Biochemist: The target is the TrpR-like protein YerC/YecD from Bacillota, or possibly one domain of it.

Target: MEKIRHRDEELFYDAILTLKTPADCRAFFEDICTIKELQSIAQRFRVAYLLDEGRNYLEVSEETGASSATISRVNRCLNYGSGYRKALDNLKKEDKTDDDGSDLEK

Starting 85-residue minibinder: SELSDEEIRELLIEEMLQILKFYKLAYRNGKYDFDTAYSNLKSDLLELVEDYEEDFPDYDVDEYLTLVLEEDDELSEEFLEFINQ

In silico complex, binder last:
């Protein structure tokens, strides 16, 4: 039932790593996901983003529409996993590529 | 992934408390009346327990499914006490 997950998953990860632009990502995920699936995936990442900023569950719920169970699951992954953390850290580094000698605060 | 049953139980209970706190705050802020907060609480607790059943397939969640799906007043009375603290 779930015995070929590693091979299929590795091919899938390799395909993701070929995506170079937001347009590549949109085309790939729009083909592989239903509209609801993609909205759900994007919602979970937005939840992770807001929790990482220090927002409480009620604020996150109001901004994202996520259930408190979804928010709790994402929070568990932030605390005990590494995937959301790594992606969020990478996004911050891309936003601060001109950090050499700049002290602009936002 | 390599959590003991006791560690899984502790995480589940902690997350249930966070959901309870969420609905307590939503009720106190006037977002929901009690019946709506309780109905949404049961729905979210069910979602949480089902997530644990899927994420930890060897962990027995039947105790929690019974609590959430029961028509008896036990959970409702516990929630009412909790929001009045």
């Amino acid at each position: 039932m779930e015995k070929i997950r590693h091979r299929d998953e590795e091919l899938f990860y390799d395909a993701i790593l070929t995506l170079k632009t937001p347009a590549d990502c949109r085309a790939f995920f729009e083909d592989i996901c239903t509209i609801k699936e993609l909205q759900s995936i994007a919602q979970r990442f937005r939840v992770a983003y807001l929790l990482d900023e220090g927002r409480n569950y009620l604020e996150v719920s109001e901004e994202t529409g996520a259930s408190s169970a979804t928010i709790s699951r994402v929070n568990r992954c932030l605390n005990y996993g590494s995937g959301y953390r790594k992606a969020l850290d990478n996004l911050k580094k891309e936003d601060k590529t001109d950090d050499d000698g700049s002290d602009l605060e936002k | 992934s390599e959590l003991s049953d006791e560690e899984i139980r502790e995480l589940l209970i902690e997350e249930m408390l966070q959901i309870l706190k969420f609905y307590k705050l939503a009720y106190r802020n006037g977002k929901y009346d009690f019946d709506t907060a309780y109905s949404n609480l049961k729905s979210d607790l069910l979602e949480l327990v089902e997530d644990y059943e899927e994420d930890f397939p060897d962990y027995d969640v039947d105790e929690y499914l019974t609590l959430v799906l029961e028509e008896d007043d036990e959970l409702s009375e516990e929630f009412l006490e909790f929001i009045n603290q």

What is the site like?

Structural biologist: It is mostly helical, running from the target's Y57 and L58 past the small residues S67, S68, A69, T70 and S72 to R73, R76 and Y80. All structures and effects on binding here are computational calls, not measurements.

Biochemist: With the start as our reference, the first mutant carries D44→N, D51→F and F56→Y. D44 hydrogen-bonds to target S68, D51 pairs with R73, and F56 grazes R76.

Structural biologist: It ranks about level, so the reference stays. N44 keeps the bond to target S68 and adds A69, F51 rests on A69 and R73, and Y56 bonds to R76. Binder E47 loses its bond to target T70, so gains and losses may cancel.

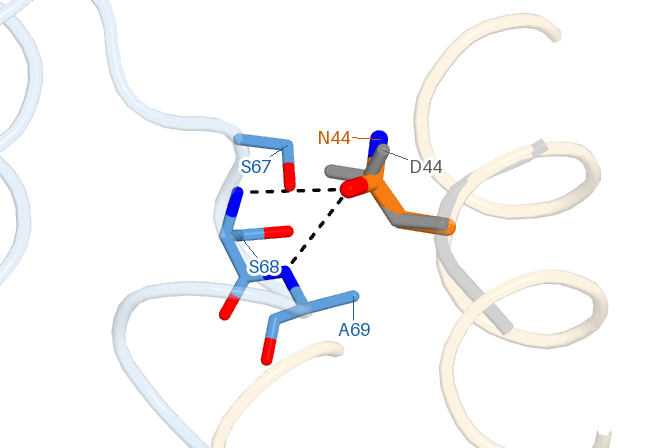
D44→N near target S67, S68 and A69, with the old side chain gray, the new orange and the target blue. These views use one predicted model apiece and draw its polar contacts as dashes; only those that persist from model to model count as bonds in the text.

Biochemist: What about E47→D, L48→V and Y52→R? E47 hydrogen-bonds to target S67 and T70, L48 brushes A69 and S72, and Y52 lies against R76.

Structural biologist: That ranks far worse, with no reliable docking. Aspartate may fall short of its partners and arginine may repel target R76, but neither is tested alone.

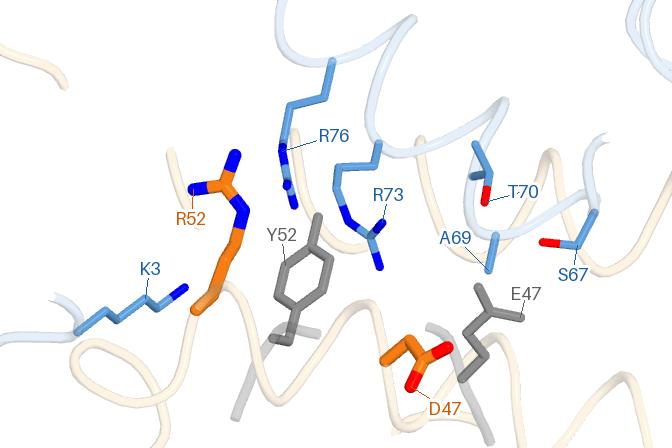
E47→D and Y52→R, with target residues including S67, T70 and R76.

Biochemist: And I19→V? The isoleucine sits against target S68 and A69.

Structural biologist: Predicted affinity decreases. Valine touches only target S68, and the contacts of binder L11 with Y80 and binder D51 with R73 disappear. The missing methyl group probably helps seat the helix.

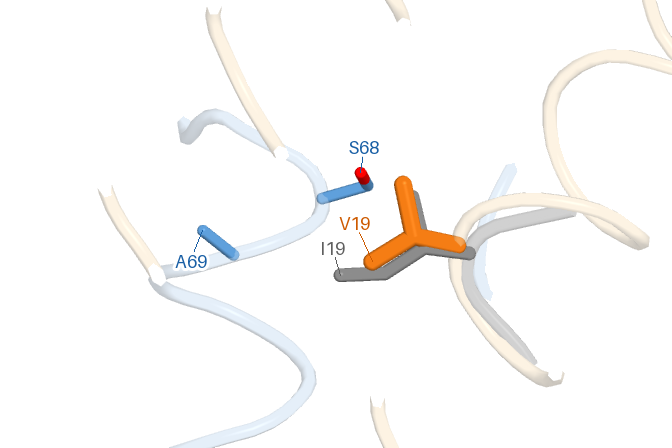
I19→V beside target S68 and A69.

Biochemist: D51→Y replaces the aspartate that forms a salt bridge with target R73.

Structural biologist: It is predicted to be advantageous and becomes the reference. Y51 lies against target A69 and R73 and hydrogen-bonds to T70. Covering that surface with a ring seems worth more than an exposed charge pair.

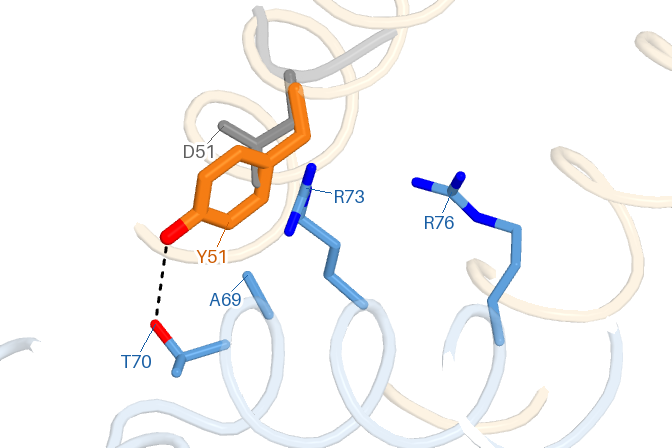
D51→Y among target A69, T70, R73 and R76.

Biochemist: What does L80→E do? This binder leucine, in helix 4, has no lasting target contact.

Structural biologist: The mutant scores far below the reference, and its placement is uncertain. Interface contacts don't explain that; perhaps the charge disturbs the binder's own hydrophobic packing.

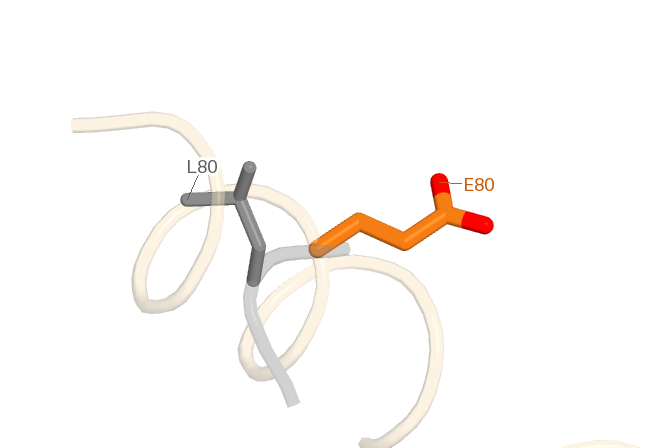
L80→E, with no target residue near enough to draw.

Biochemist: Take D44→P, L48→F and F56→L. D44 bonds to target S68, while L48 skims A69 and S72, and F56 skims R76.

Structural biologist: They are predicted to be severely damaging together, leaving no credible complex. Proline cannot replace those hydrogen bonds and may distort helix 2, while phenylalanine may crowd the interface.

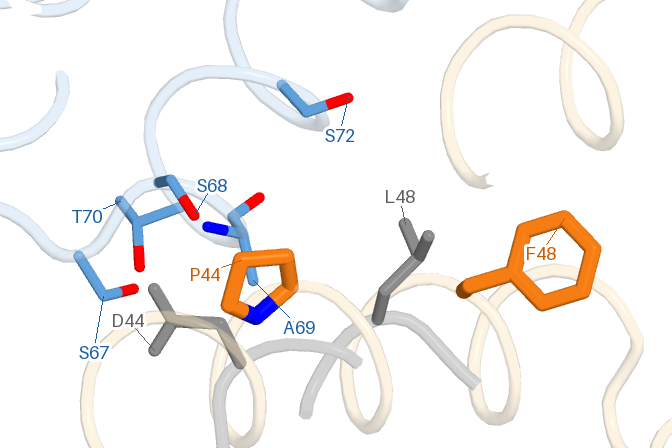
D44→P and L48→F near target S67, S68, A69, T70 and S72.

Biochemist: How about L3→F, Y23→F and E81→K? Only Y23 touches the target, lightly, at S68.

Structural biologist: Predicted affinity increases, and all three enter the reference. F3 reaches target Y80, F23 still brushes S68, and K81 makes no steady contact. The aromatic pairing is a plausible cause, though it isn't isolated.

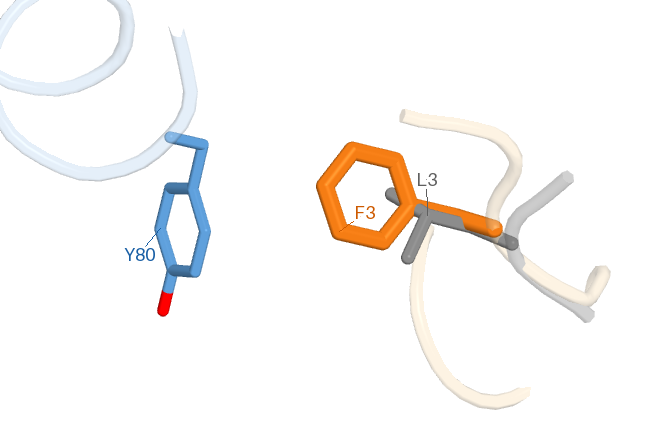
L3→F beside target Y80.

Biochemist: Now L25→E, D33→S and S76→K. L25 leans on target L58; the other two have no regular partner.

Structural biologist: The set is predicted to be tolerated, without displacing the reference. None of the new residues holds a target contact, suggesting that the one with L58 is dispensable for position 25.

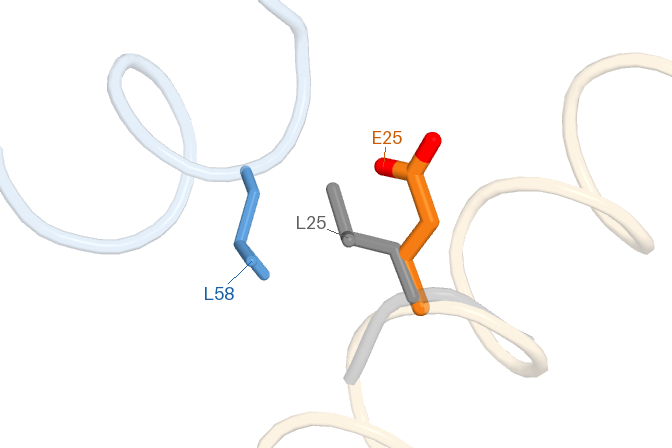
L25→E beside target L58.

Biochemist: Consider L11→F, E15→D and E77→A. L11 meets target Y80, E15 bonds to S72 and pairs with R76, and E77 has no steady partner.

Structural biologist: This mutant is inferior by the score. F11 touches target R76 and Y80, and D15 keeps both polar links but no longer packs against R76. Despite some gains elsewhere, binder F3 loses target Y80, possibly displaced by the new ring.

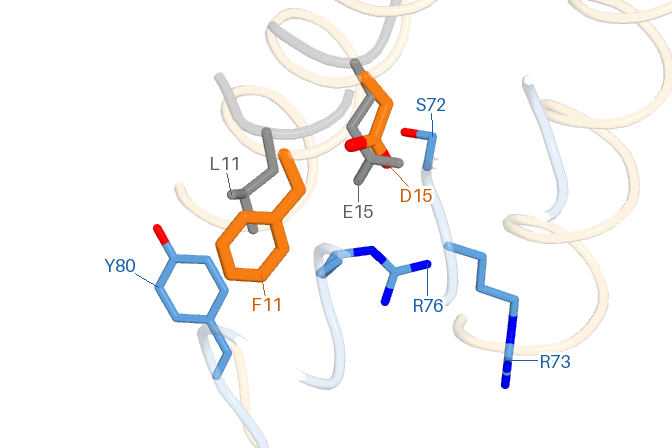
E15→D and L11→F near target S72, R73, R76 and Y80.

Biochemist: And E15→R, F22→Q and E47→I? E15 holds target S72 and R76, F22 nestles among Y57, L58, S61 and S68, and E47 bonds to S67 and T70.

Structural biologist: Predicted affinity decreases sharply, and no dependable binding mode emerges. Two polar anchors and a broad aromatic contact change together, so any could be responsible.

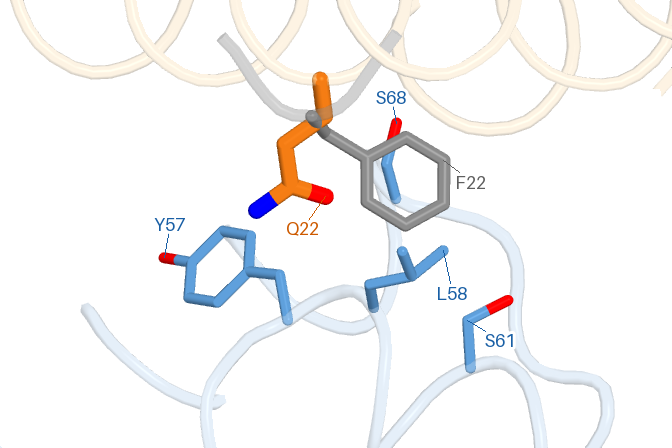
F22→Q among target Y57, L58, S61 and S68.

Biochemist: What of E15→K, F23→Y and Y51→M? E15 pairs with target R76, F23 grazes S68, and Y51 covers A69 and R73.

Structural biologist: It ranks much worse and lacks a convincing placement. Tyrosine 23 is present in the start, so lysine facing target R76 and the lost ring at 51 are likelier causes.

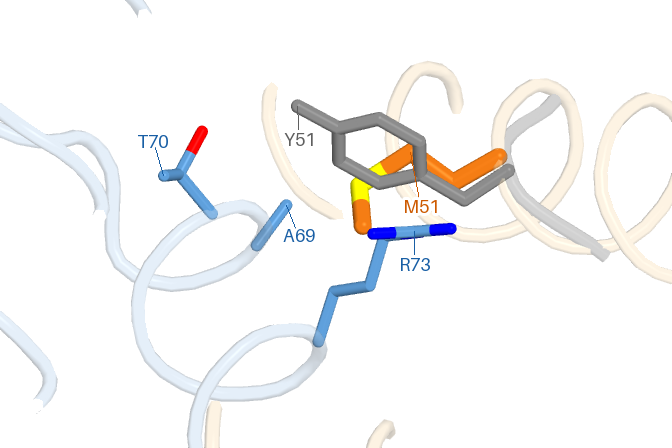
Y51→M near target A69, T70 and R73.

Biochemist: Then E47→P, Y51→H and F56→W. E47 and Y51 both bond to target T70, and F56 just reaches R76.

Structural biologist: The combination is far inferior by the score, with its docking unresolved. Proline within helix 2 is suspect, which leaves histidine and tryptophan hard to judge.

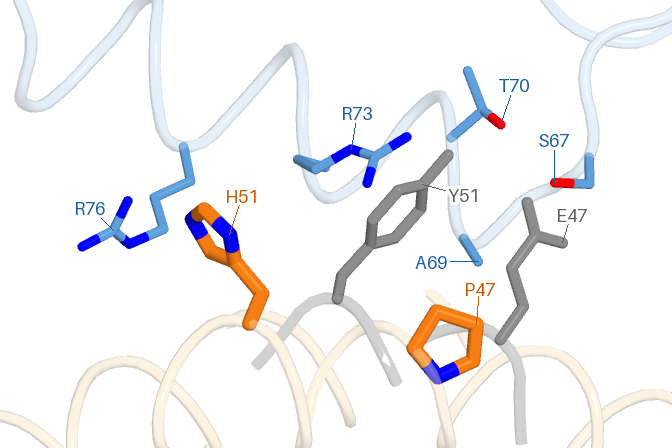
Y51→H and E47→P near target S67, A69, T70, R73 and R76.

Biochemist: How do I8→V, V49→L and Y51→F fare? Only Y51 engages the target, at A69, T70 and R73.

Structural biologist: They score about even with the reference, which stands. F51 rests on the same three target residues without the hydrogen bond, so the ring appears to matter more than the hydroxyl.

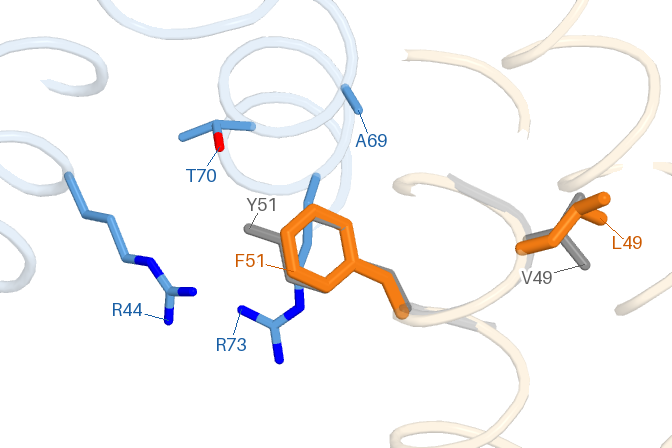
Y51→F and V49→L, with target R44, A69, T70 and R73.

Biochemist: Next come E15→S, K31→H and D44→R. E15 binds target S72 and R76, K31 pairs with E62, and D44 bonds to S68.

Structural biologist: Predicted affinity decreases steeply, with no trustworthy arrangement. Two salt bridges are probably lost, and arginine may be too bulky beside target S68; their shares can't be separated.

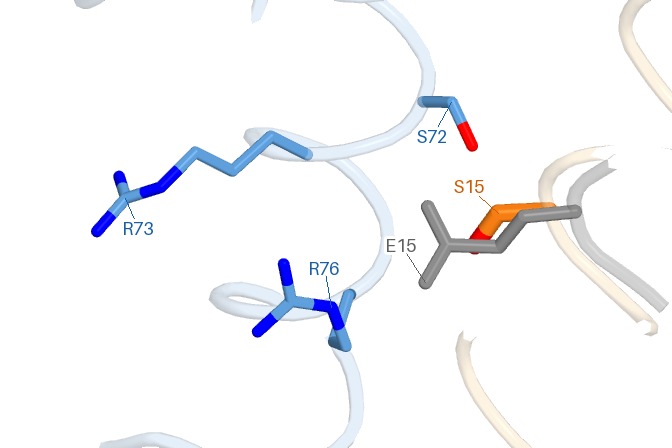
E15→S near target S72, R73 and R76.

Biochemist: What about F56→Y alone, where the ring only brushes target R76?

Structural biologist: It is predicted to be neutral and isn't carried forward. Binder Y56 and Y52 both gain hydrogen bonds to target R76, but these may merely replace bonds to water.

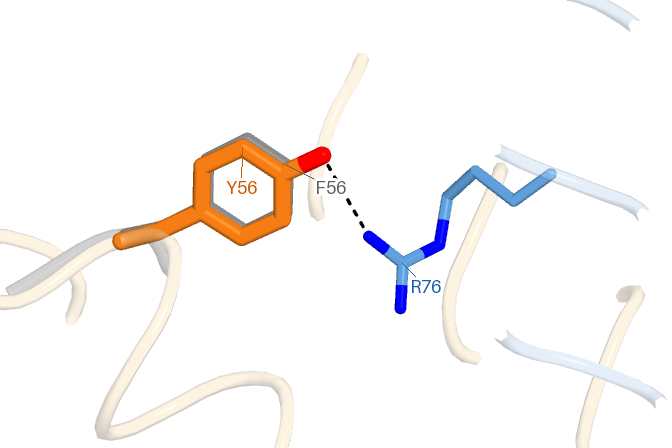
F56→Y beside target R76.

Biochemist: And E47→P alone? The glutamate bonds to target S67 and T70 and lies against A69.

Structural biologist: That substitution is predicted to be highly damaging, giving no reliable complex. It could by itself account for the earlier triple mutant containing it. Proline removes the carboxylate and likely strains the helix too.

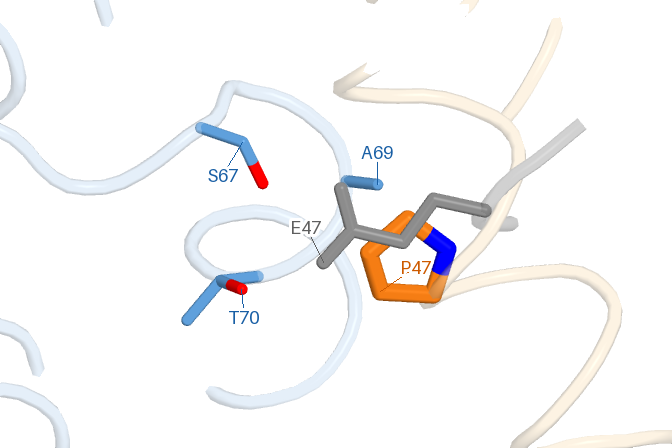
E47→P near target S67, A69 and T70.

Biochemist: Take F3→R, E15→M and D55→S. F3 touches target Y80, E15 holds S72 and R76, and D55 pairs with R73 and R76.

Structural biologist: The mutant scores well below the reference and finds no convincing position. Removing two acids that face the target's arginines is a likely reason, although F3 changes too.

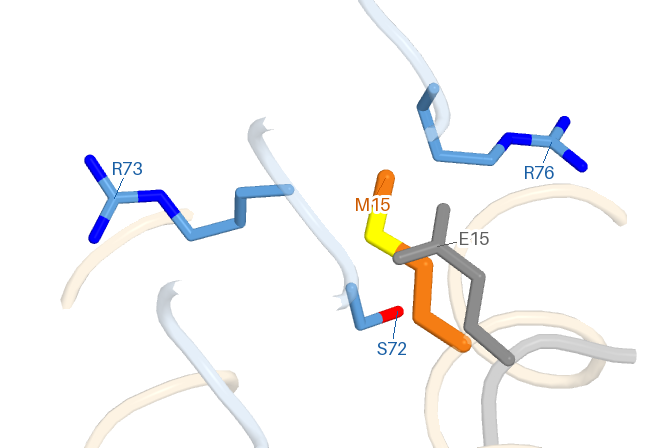
E15→M near target S72, R73 and R76.

Biochemist: Which design is best overall?

Structural biologist: The one carrying D51→Y, L3→F, Y23→F and E81→K. It ranks far better than the start, with a confidently predicted interface.

Final design: SEFSDEEIRELLIEEMLQILKFFKLAYRNGKYDFDTAYSNLKSDLLELVEYYEEDFPDYDVDEYLTLVLEEDDELSEEFLKFINQ

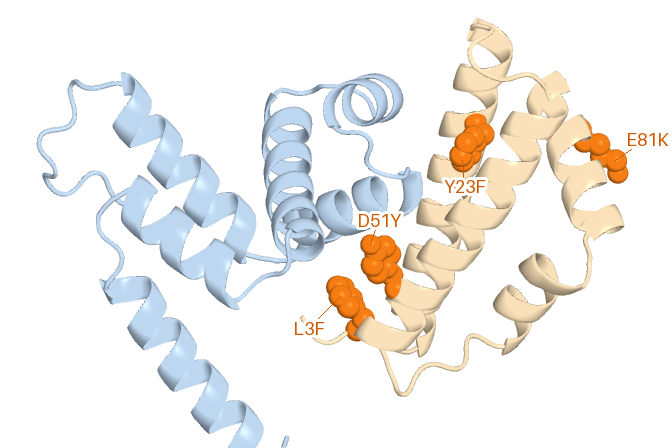
The final complex, with the target pale blue, the binder pale orange and changed side chains as orange spheres.

Biochemist: So what does this target want?

Structural biologist: The predictions favor an aromatic ring at binder position 51, over target A69 and R73, and isoleucine over valine at 19, against S68 and A69. The best design also sets F22 against target Y57 and L58, Y52 against R76, and F3 and L11 against Y80, though none is tested singly.

On the polar side, they favor keeping binder E15 and D55 opposite the target's arginines, E47 at S67 and T70, and aspartate or asparagine at 44 to bond with S68. Every mutant replacing E15 ranks worse, always alongside other substitutions. They disfavor proline in helix 2, glutamate at binder position 80 and, less certainly, positive charges facing target R76.